Client: A glutamine on one helix of my target, a bacterial MSMEG_0570 family protein, meets the strands of an 85-residue minibinder.

The target is: MPEINFKIQWPDGKQETCYSPSLVVKKYFESGECYTVSDFVARSREALTIASDRVQAKYGFPCSRAIGQLQRIETTAKRYDASSDKQVTFLGFE

The starting binder is: DNNYSDRPVTLLVYLMKDGSYILHVEEQDGNKRREMYRKFKTKKDAIRFGRKLLRKFIKKYGDRFLIVFSVWDQKKKSLTKVYPQ

A model of the two together, with the target as the first chain:
């Protein structure tokens, strides 16, 4: 299965290179677009869960790297209030 | 060109089809990625071992690194955070 990385910038300006084991993530994000932190988390959760489910269906276990990526995103997002209008910038795919 | 998240330590416990639990540990160090998988008969044992490693990583790296440990529930599609104490 083709894997892909994507790069983002958190509202504090720090950048992160994120991992997906599937190209499905391309359906959820546009390069250069901004998302509120909560919207970014919701999109990331859906995309990475689908990607992990594809691995689960093929190999019989979840993709721990994809779930680890979701774990990192959700943990970092907790630095921001759930009602915050601060935004994550989607920089693109690699 | 990473920031403090370019050296994450991620611990994850998940259930296998055979009823066993896997602890997956991933430590990213710049371009190098180290990982370990260890199988346990019970969730309790996987979490106990993982919690010892979590404490070790927190001592080693402090709060300058993203260090996170969770249990994945495939049915609920949910993560439950595990704290060092």

Consultant: That is Gln71, which lies against binder Val68, Ser70 and Leu79. All structures here, and all verdicts on binding, are computed rather than measured.

Client: Can you help me understand how the binder mutations T10H and K77W affect recognition of the target?

Consultant: Predicted recognition suffers badly, so the starting binder remains the current lead. Binder Lys77 forms a salt bridge with target Asp53, rests against Thr49 and hydrogen-bonds through its backbone to Arg45. Tryptophan, which has no charge, lies against target Ile67 and Gln71 instead. Binder position 10 trades target Gly68 for Arg72, and the whole binder shifts. Losing the salt bridge may matter, but either mutation could be responsible.

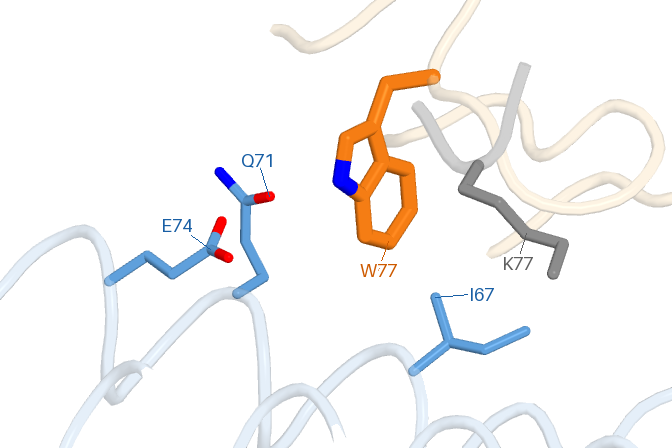
K77W near target Ile67, Gln71 and Glu74, with the old binder laid onto the new pose, the old side chain gray, the new one orange and target residues blue. In every panel, a dashed line is a polar contact in that particular model; the text counts only contacts that most of the models share.

Client: Do L12R and K17R leave affinity intact?

Consultant: No, predicted affinity drops, and both are set aside. Binder Leu12 nestles against target Ser64 and Ile67, whereas arginine hydrogen-bonds to Ser64 and Gln71. Binder position 17 goes from grazing target Gly60 to bonding with the backbone of Gln56, Ala57 and Gly60, and the pose moves. The new polar bonds may not repay the lost hydrophobic contact.

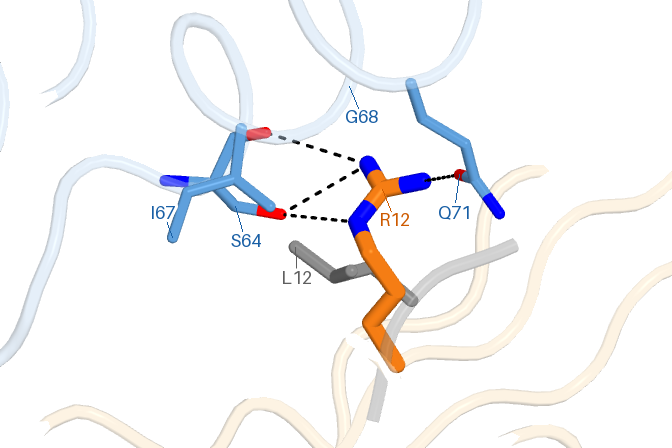
L12R beside target Ser64, Ile67, Gly68 and Gln71.

Client: How do L11I and Q74K change affinity?

Consultant: They are predicted to lower it sharply, so the lead stands. Binder Leu11 only brushes target Gln71, while binder Gln74 hydrogen-bonds to target Asp53 and leans on Gln56. This candidate cannot be placed reliably on the target, so there are no new contacts to interpret.

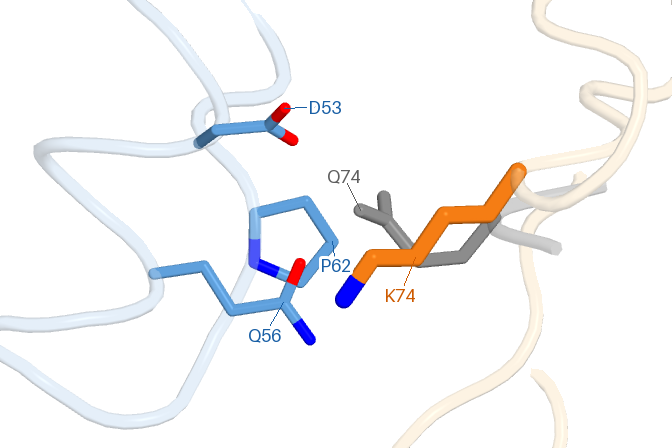
Q74K with target Asp53, Gln56 and Pro62.

Client: What does F69L do to recognition?

Consultant: Recognition is expected to suffer, so Phe69 stays. This residue in the binder's fourth strand hardly reaches target Gln71, and leucine makes no lasting contact. Elsewhere, binder Pro8 and Leu66 come away from target Arg72. The ring may support the binder's own fold, though that is an inference.

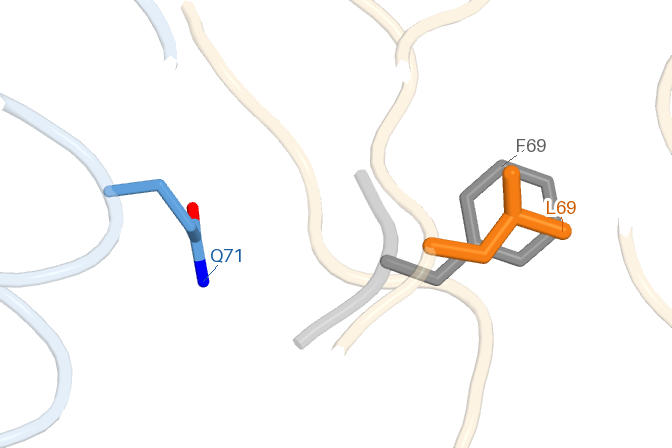
F69L near target Gln71.

Client: Is affinity preserved with Q28K?

Consultant: Predicted affinity actually increases, and this candidate becomes the current lead. Gln28, in the binder's second strand, has no stable target partner, while lysine hydrogen-bonds to the backbone of target Thr17. Its longer reach may explain the gain, despite bringing a positive charge near target Arg72.

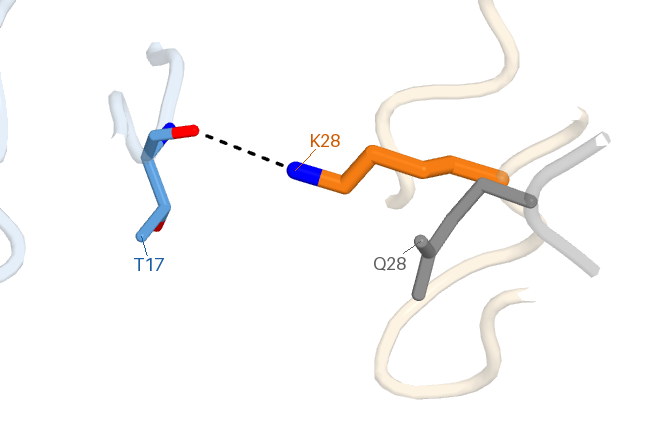
Q28K near target Thr17.

Client: How does E26D change affinity for the target?

Consultant: The prediction is that it probably stays unchanged, and the lead keeps Glu26. Either acid at this binder position forms a salt bridge with target Arg72, suggesting that the shorter side chain still delivers the charge.

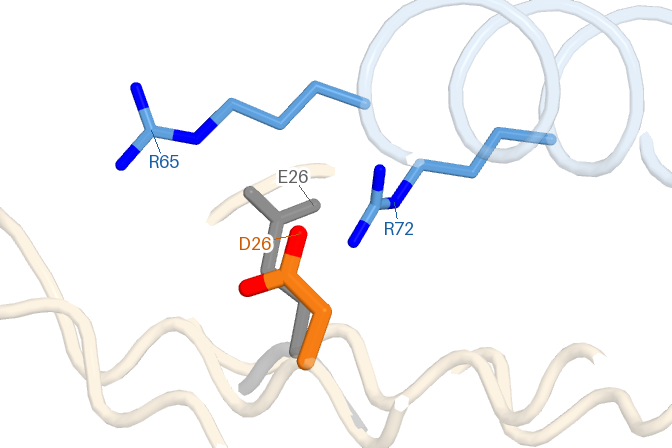
E26D with target Arg65 and Arg72.

Client: I wonder how R33W affects recognition.

Consultant: Modelled recognition suffers greatly, and the mutation is dropped. Arg33, in the binder's third strand, lies against target Arg65 despite their like charges. Tryptophan merely skims target Arg72, and binder Lys28 loses its bond to target Thr17. A bulky ring may fit poorly here, even though it removes a repulsion.

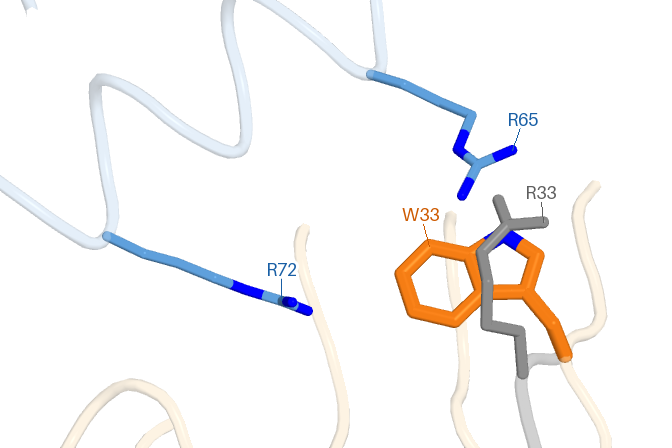
R33W with target Arg65 and Arg72.

Client: Does Q74N leave affinity intact?

Consultant: No, computed affinity falls, so Gln74 stays. From its binder loop, glutamine hydrogen-bonds to target Asp53 and rests on Gln56. Asparagine bonds only to Gln56. It carries the same amide on a side chain one carbon shorter, so reach probably matters.

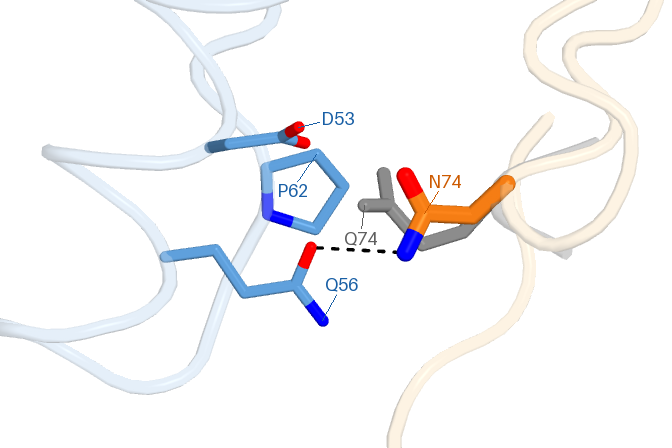
Q74N beside target Asp53, Gln56 and Pro62.

Client: What happens to affinity with N3S and R7Q?

Consultant: It is predicted to rise, and both join Q28K in the current lead. Neither original residue in this binder loop holds the target steadily. Now Ser3 hydrogen-bonds to target Thr17, while Gln7 bonds to target Arg72 and Thr76 and lies against Thr75. Binder Asp6 also gains a salt bridge with target Arg79, although binder Lys28 lets go of Thr17. The loop seems better anchored, but neither mutation can take the credit alone.

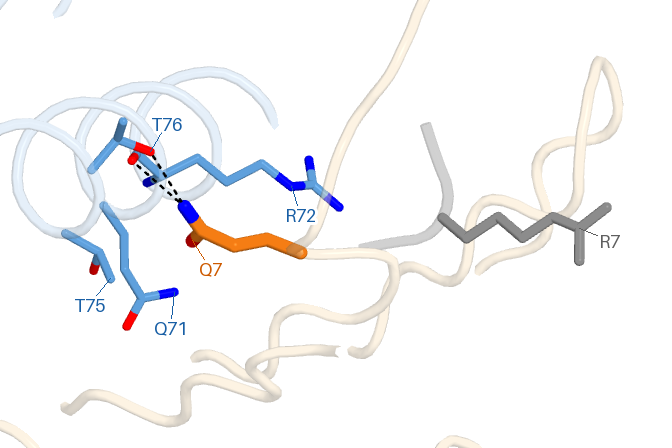
R7Q with target Gln71, Arg72, Thr75 and Thr76, the old binder laid onto the new pose.

Client: Could you explain the effect of H24F on recognition?

Consultant: Predicted recognition improves, making this the current lead. His24, in the binder's second strand, both touches and hydrogen-bonds to target Ser64, and phenylalanine keeps only the packing. Binder Tyr14 now bonds to that serine, binder Tyr37 settles against it, and binder Asp1 regains a salt bridge with target Lys7. A nonpolar ring may fit better while a neighbour supplies the hydrogen bond.

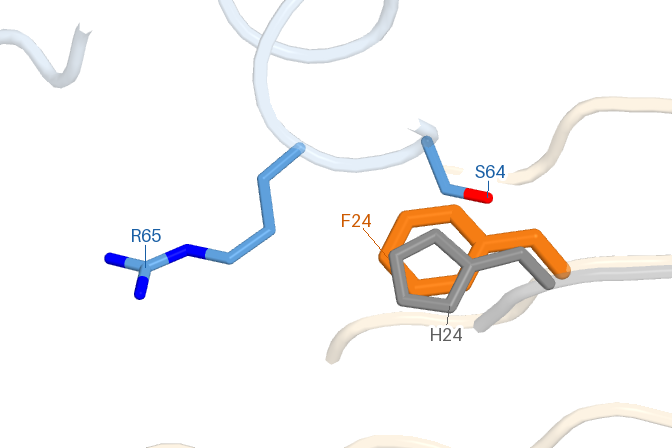
H24F beside target Ser64 and Arg65.

Client: Does affinity hold with S70N?

Consultant: Yes, predicted affinity is intact, though without a gain Ser70 stays. Both binder residues hydrogen-bond to target Gln71 through backbone and side chain. Asparagine adds some packing, while binder Val68 loses its backbone bond to that glutamine. Either small polar residue appears adequate.

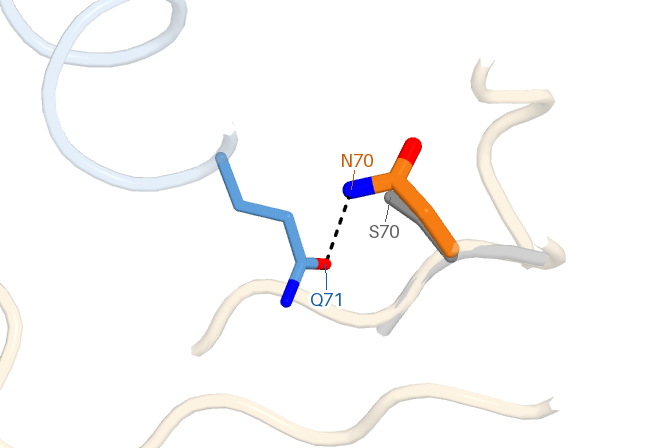
S70N beside target Gln71.

Client: How do F24L and K77R change affinity?

Consultant: They are expected to lower it, and neither is kept. Binder Leu24 still touches target Ser64. Binder Arg77 retains the contact with target Thr49 and the salt bridge with Asp53, but loses the backbone bond to Arg45. The bond from binder Tyr14 to target Ser64 also disappears. Both swaps are conservative, and their effects cannot be separated.

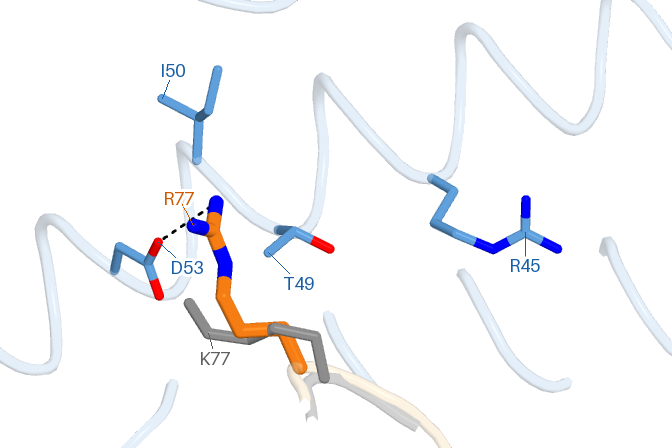
K77R among target Arg45, Thr49, Ile50 and Asp53.

Client: How well does the binder recognise the target with D1Y?

Consultant: Far less well in the prediction, so Asp1 stays. Its salt bridge with target Lys7 gives way to a glancing contact between tyrosine and target Lys14. Binder Tyr4 also loses its backbone bond to target Gln15, and binder Glu26 its salt bridge, by now with target Arg65. The acid may help hold the binder's N-terminus in place.

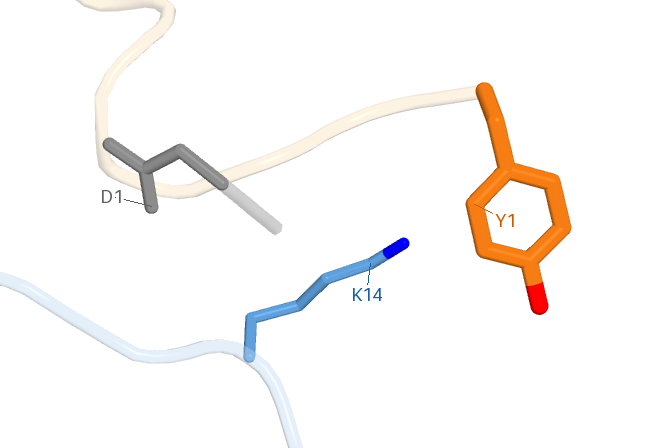
D1Y near target Lys14, the old binder laid onto the new pose.

Client: Does N2D leave affinity intact?

Consultant: Yes, computed affinity is about the same, and the lead is unchanged. Binder Asn2 only grazes target Gly13 and Gln15, and aspartate only grazes Gln15, so there seems little to gain or lose.

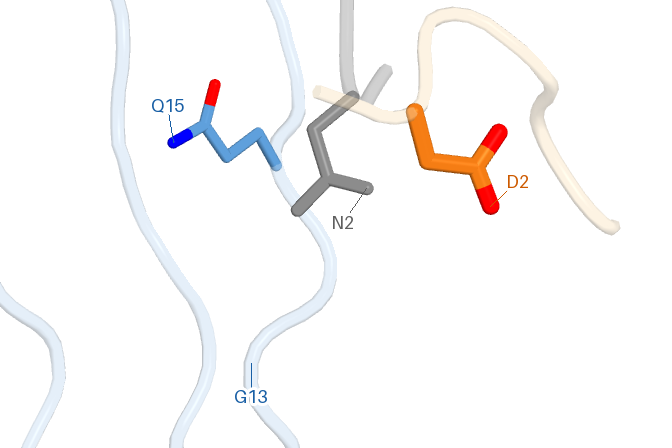
N2D near target Gly13 and Gln15.

Client: What does L66I do to affinity?

Consultant: It probably leaves predicted affinity unchanged, so Leu66 stays. In the current lead this binder loop residue just brushes target Thr75. Isoleucine is similarly loose against target Thr75 and Arg79, which may be why the different branching matters little.

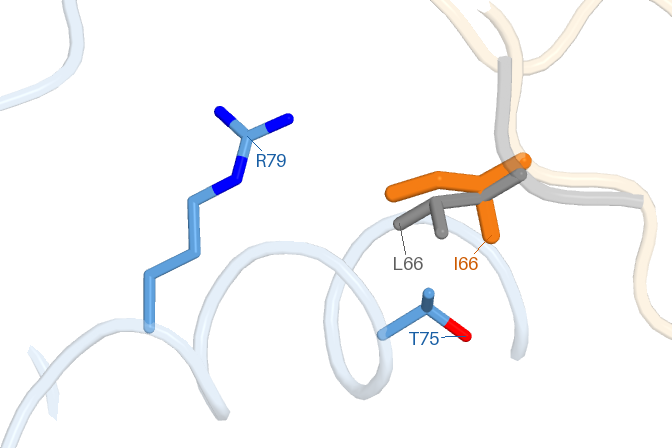
L66I near target Thr75 and Arg79.

Client: Can you take me through the effect of R33H on recognition?

Consultant: Modelled recognition looks essentially the same, and the lead keeps Arg33. Histidine gives up both the packing and the like-charge encounter with target Arg65, which pairs with binder Glu35 instead. Arginine thus seems dispensable, and the earlier tryptophan result more likely reflects something about that larger ring.

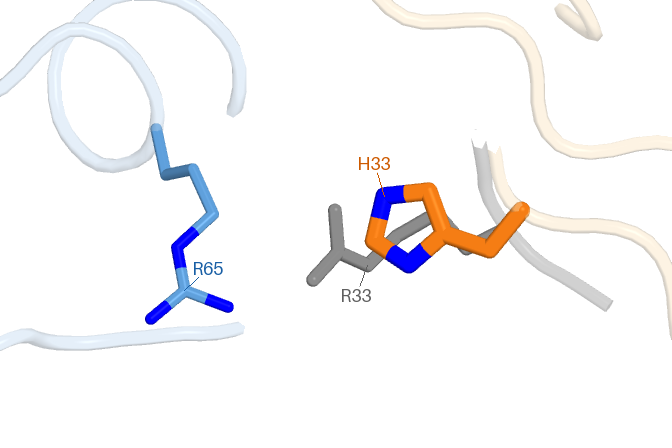
R33H near target Arg65.

Client: Is affinity maintained with Q7K?

Consultant: Yes, it is predicted to hold, and Gln7 stays. Yet lysine abandons the contacts with target Arg72, Thr75 and Thr76, and the salt bridges of binder Asp1 and Asp6 vanish too. New contacts, including binder Pro8 against target Arg72, may compensate, but they do not clearly explain the result. It also suggests that the lost Asp1 bridge alone cannot account for D1Y.

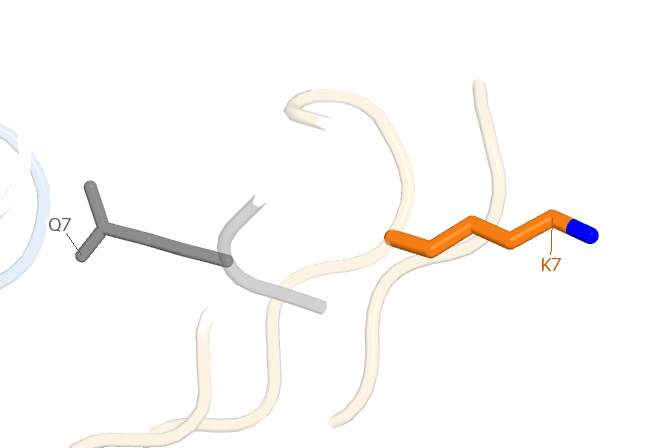
Q7K with the old binder laid onto the new pose and no target residue close enough to draw.

Client: How do S78M and L79S change affinity?

Consultant: They are expected to leave it about the same, and neither is adopted. In the binder's fifth strand, position 78 loses a faint contact with target Arg45. Binder Leu79 sits against target Leu70 and Gln71, whereas serine scarcely reaches Gln71. New packing of binder Phe24 on target Arg65, and of binder Lys28 on target Arg72, may offset that.

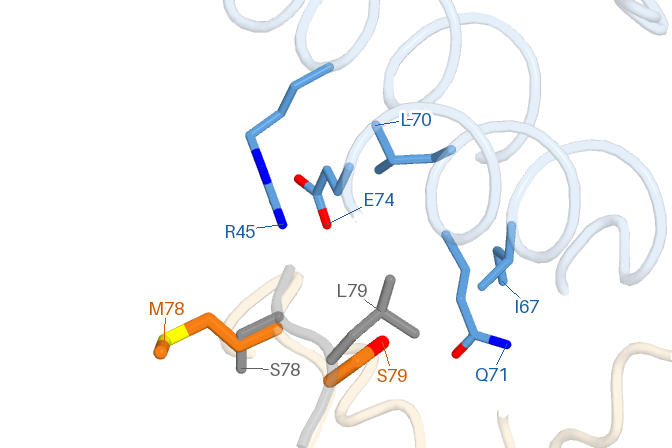
L79S and S78M with target Arg45, Ile67, Leu70, Gln71 and Glu74.

Client: Which candidate is best overall?

Consultant: The one carrying N3S, R7Q, H24F and Q28K. It is predicted to bind far better than the starting binder, with a confidently modelled interface.

Its sequence is: DNSYSDQPVTLLVYLMKDGSYILFVEEKDGNKRREMYRKFKTKKDAIRFGRKLLRKFIKKYGDRFLIVFSVWDQKKKSLTKVYPQ

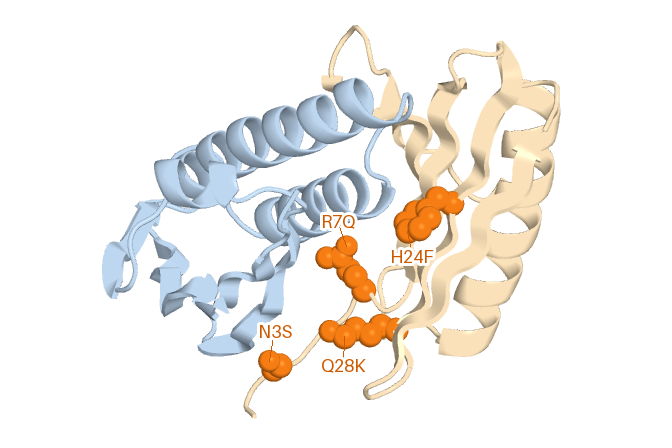
The final complex, with the target pale blue, the binder pale orange and side chains that differ from the start as orange spheres.

Client: So what does this target want from a binder?

Consultant: The predictions favor nonpolar and aromatic side chains over target Phe61, Pro62, Ser64 and Ile67, supplied by binder Met16, Tyr14, Phe24, Leu12 and Trp72. Beside that patch, target Gln71 takes hydrogen bonds from a small polar residue at binder position 70. Target Asp53 is best served by a full-length glutamine at binder position 74 and a lysine at 77.

They also favor aspartate at binder position 1, lysine at 28, and Ser3 together with Gln7, although lysine at 7 does about as well. Binder positions 2, 26, 66, 78 and 79 tolerate the mutations tried, and 33 accepts histidine.

The predictions argue against tyrosine at binder position 1, tryptophan at 33, leucine at 69 and asparagine at 74. Arginine at 12, leucine at 24, lysine at 74 and replacements for Lys77 are also suspect, though each appears only alongside another mutation.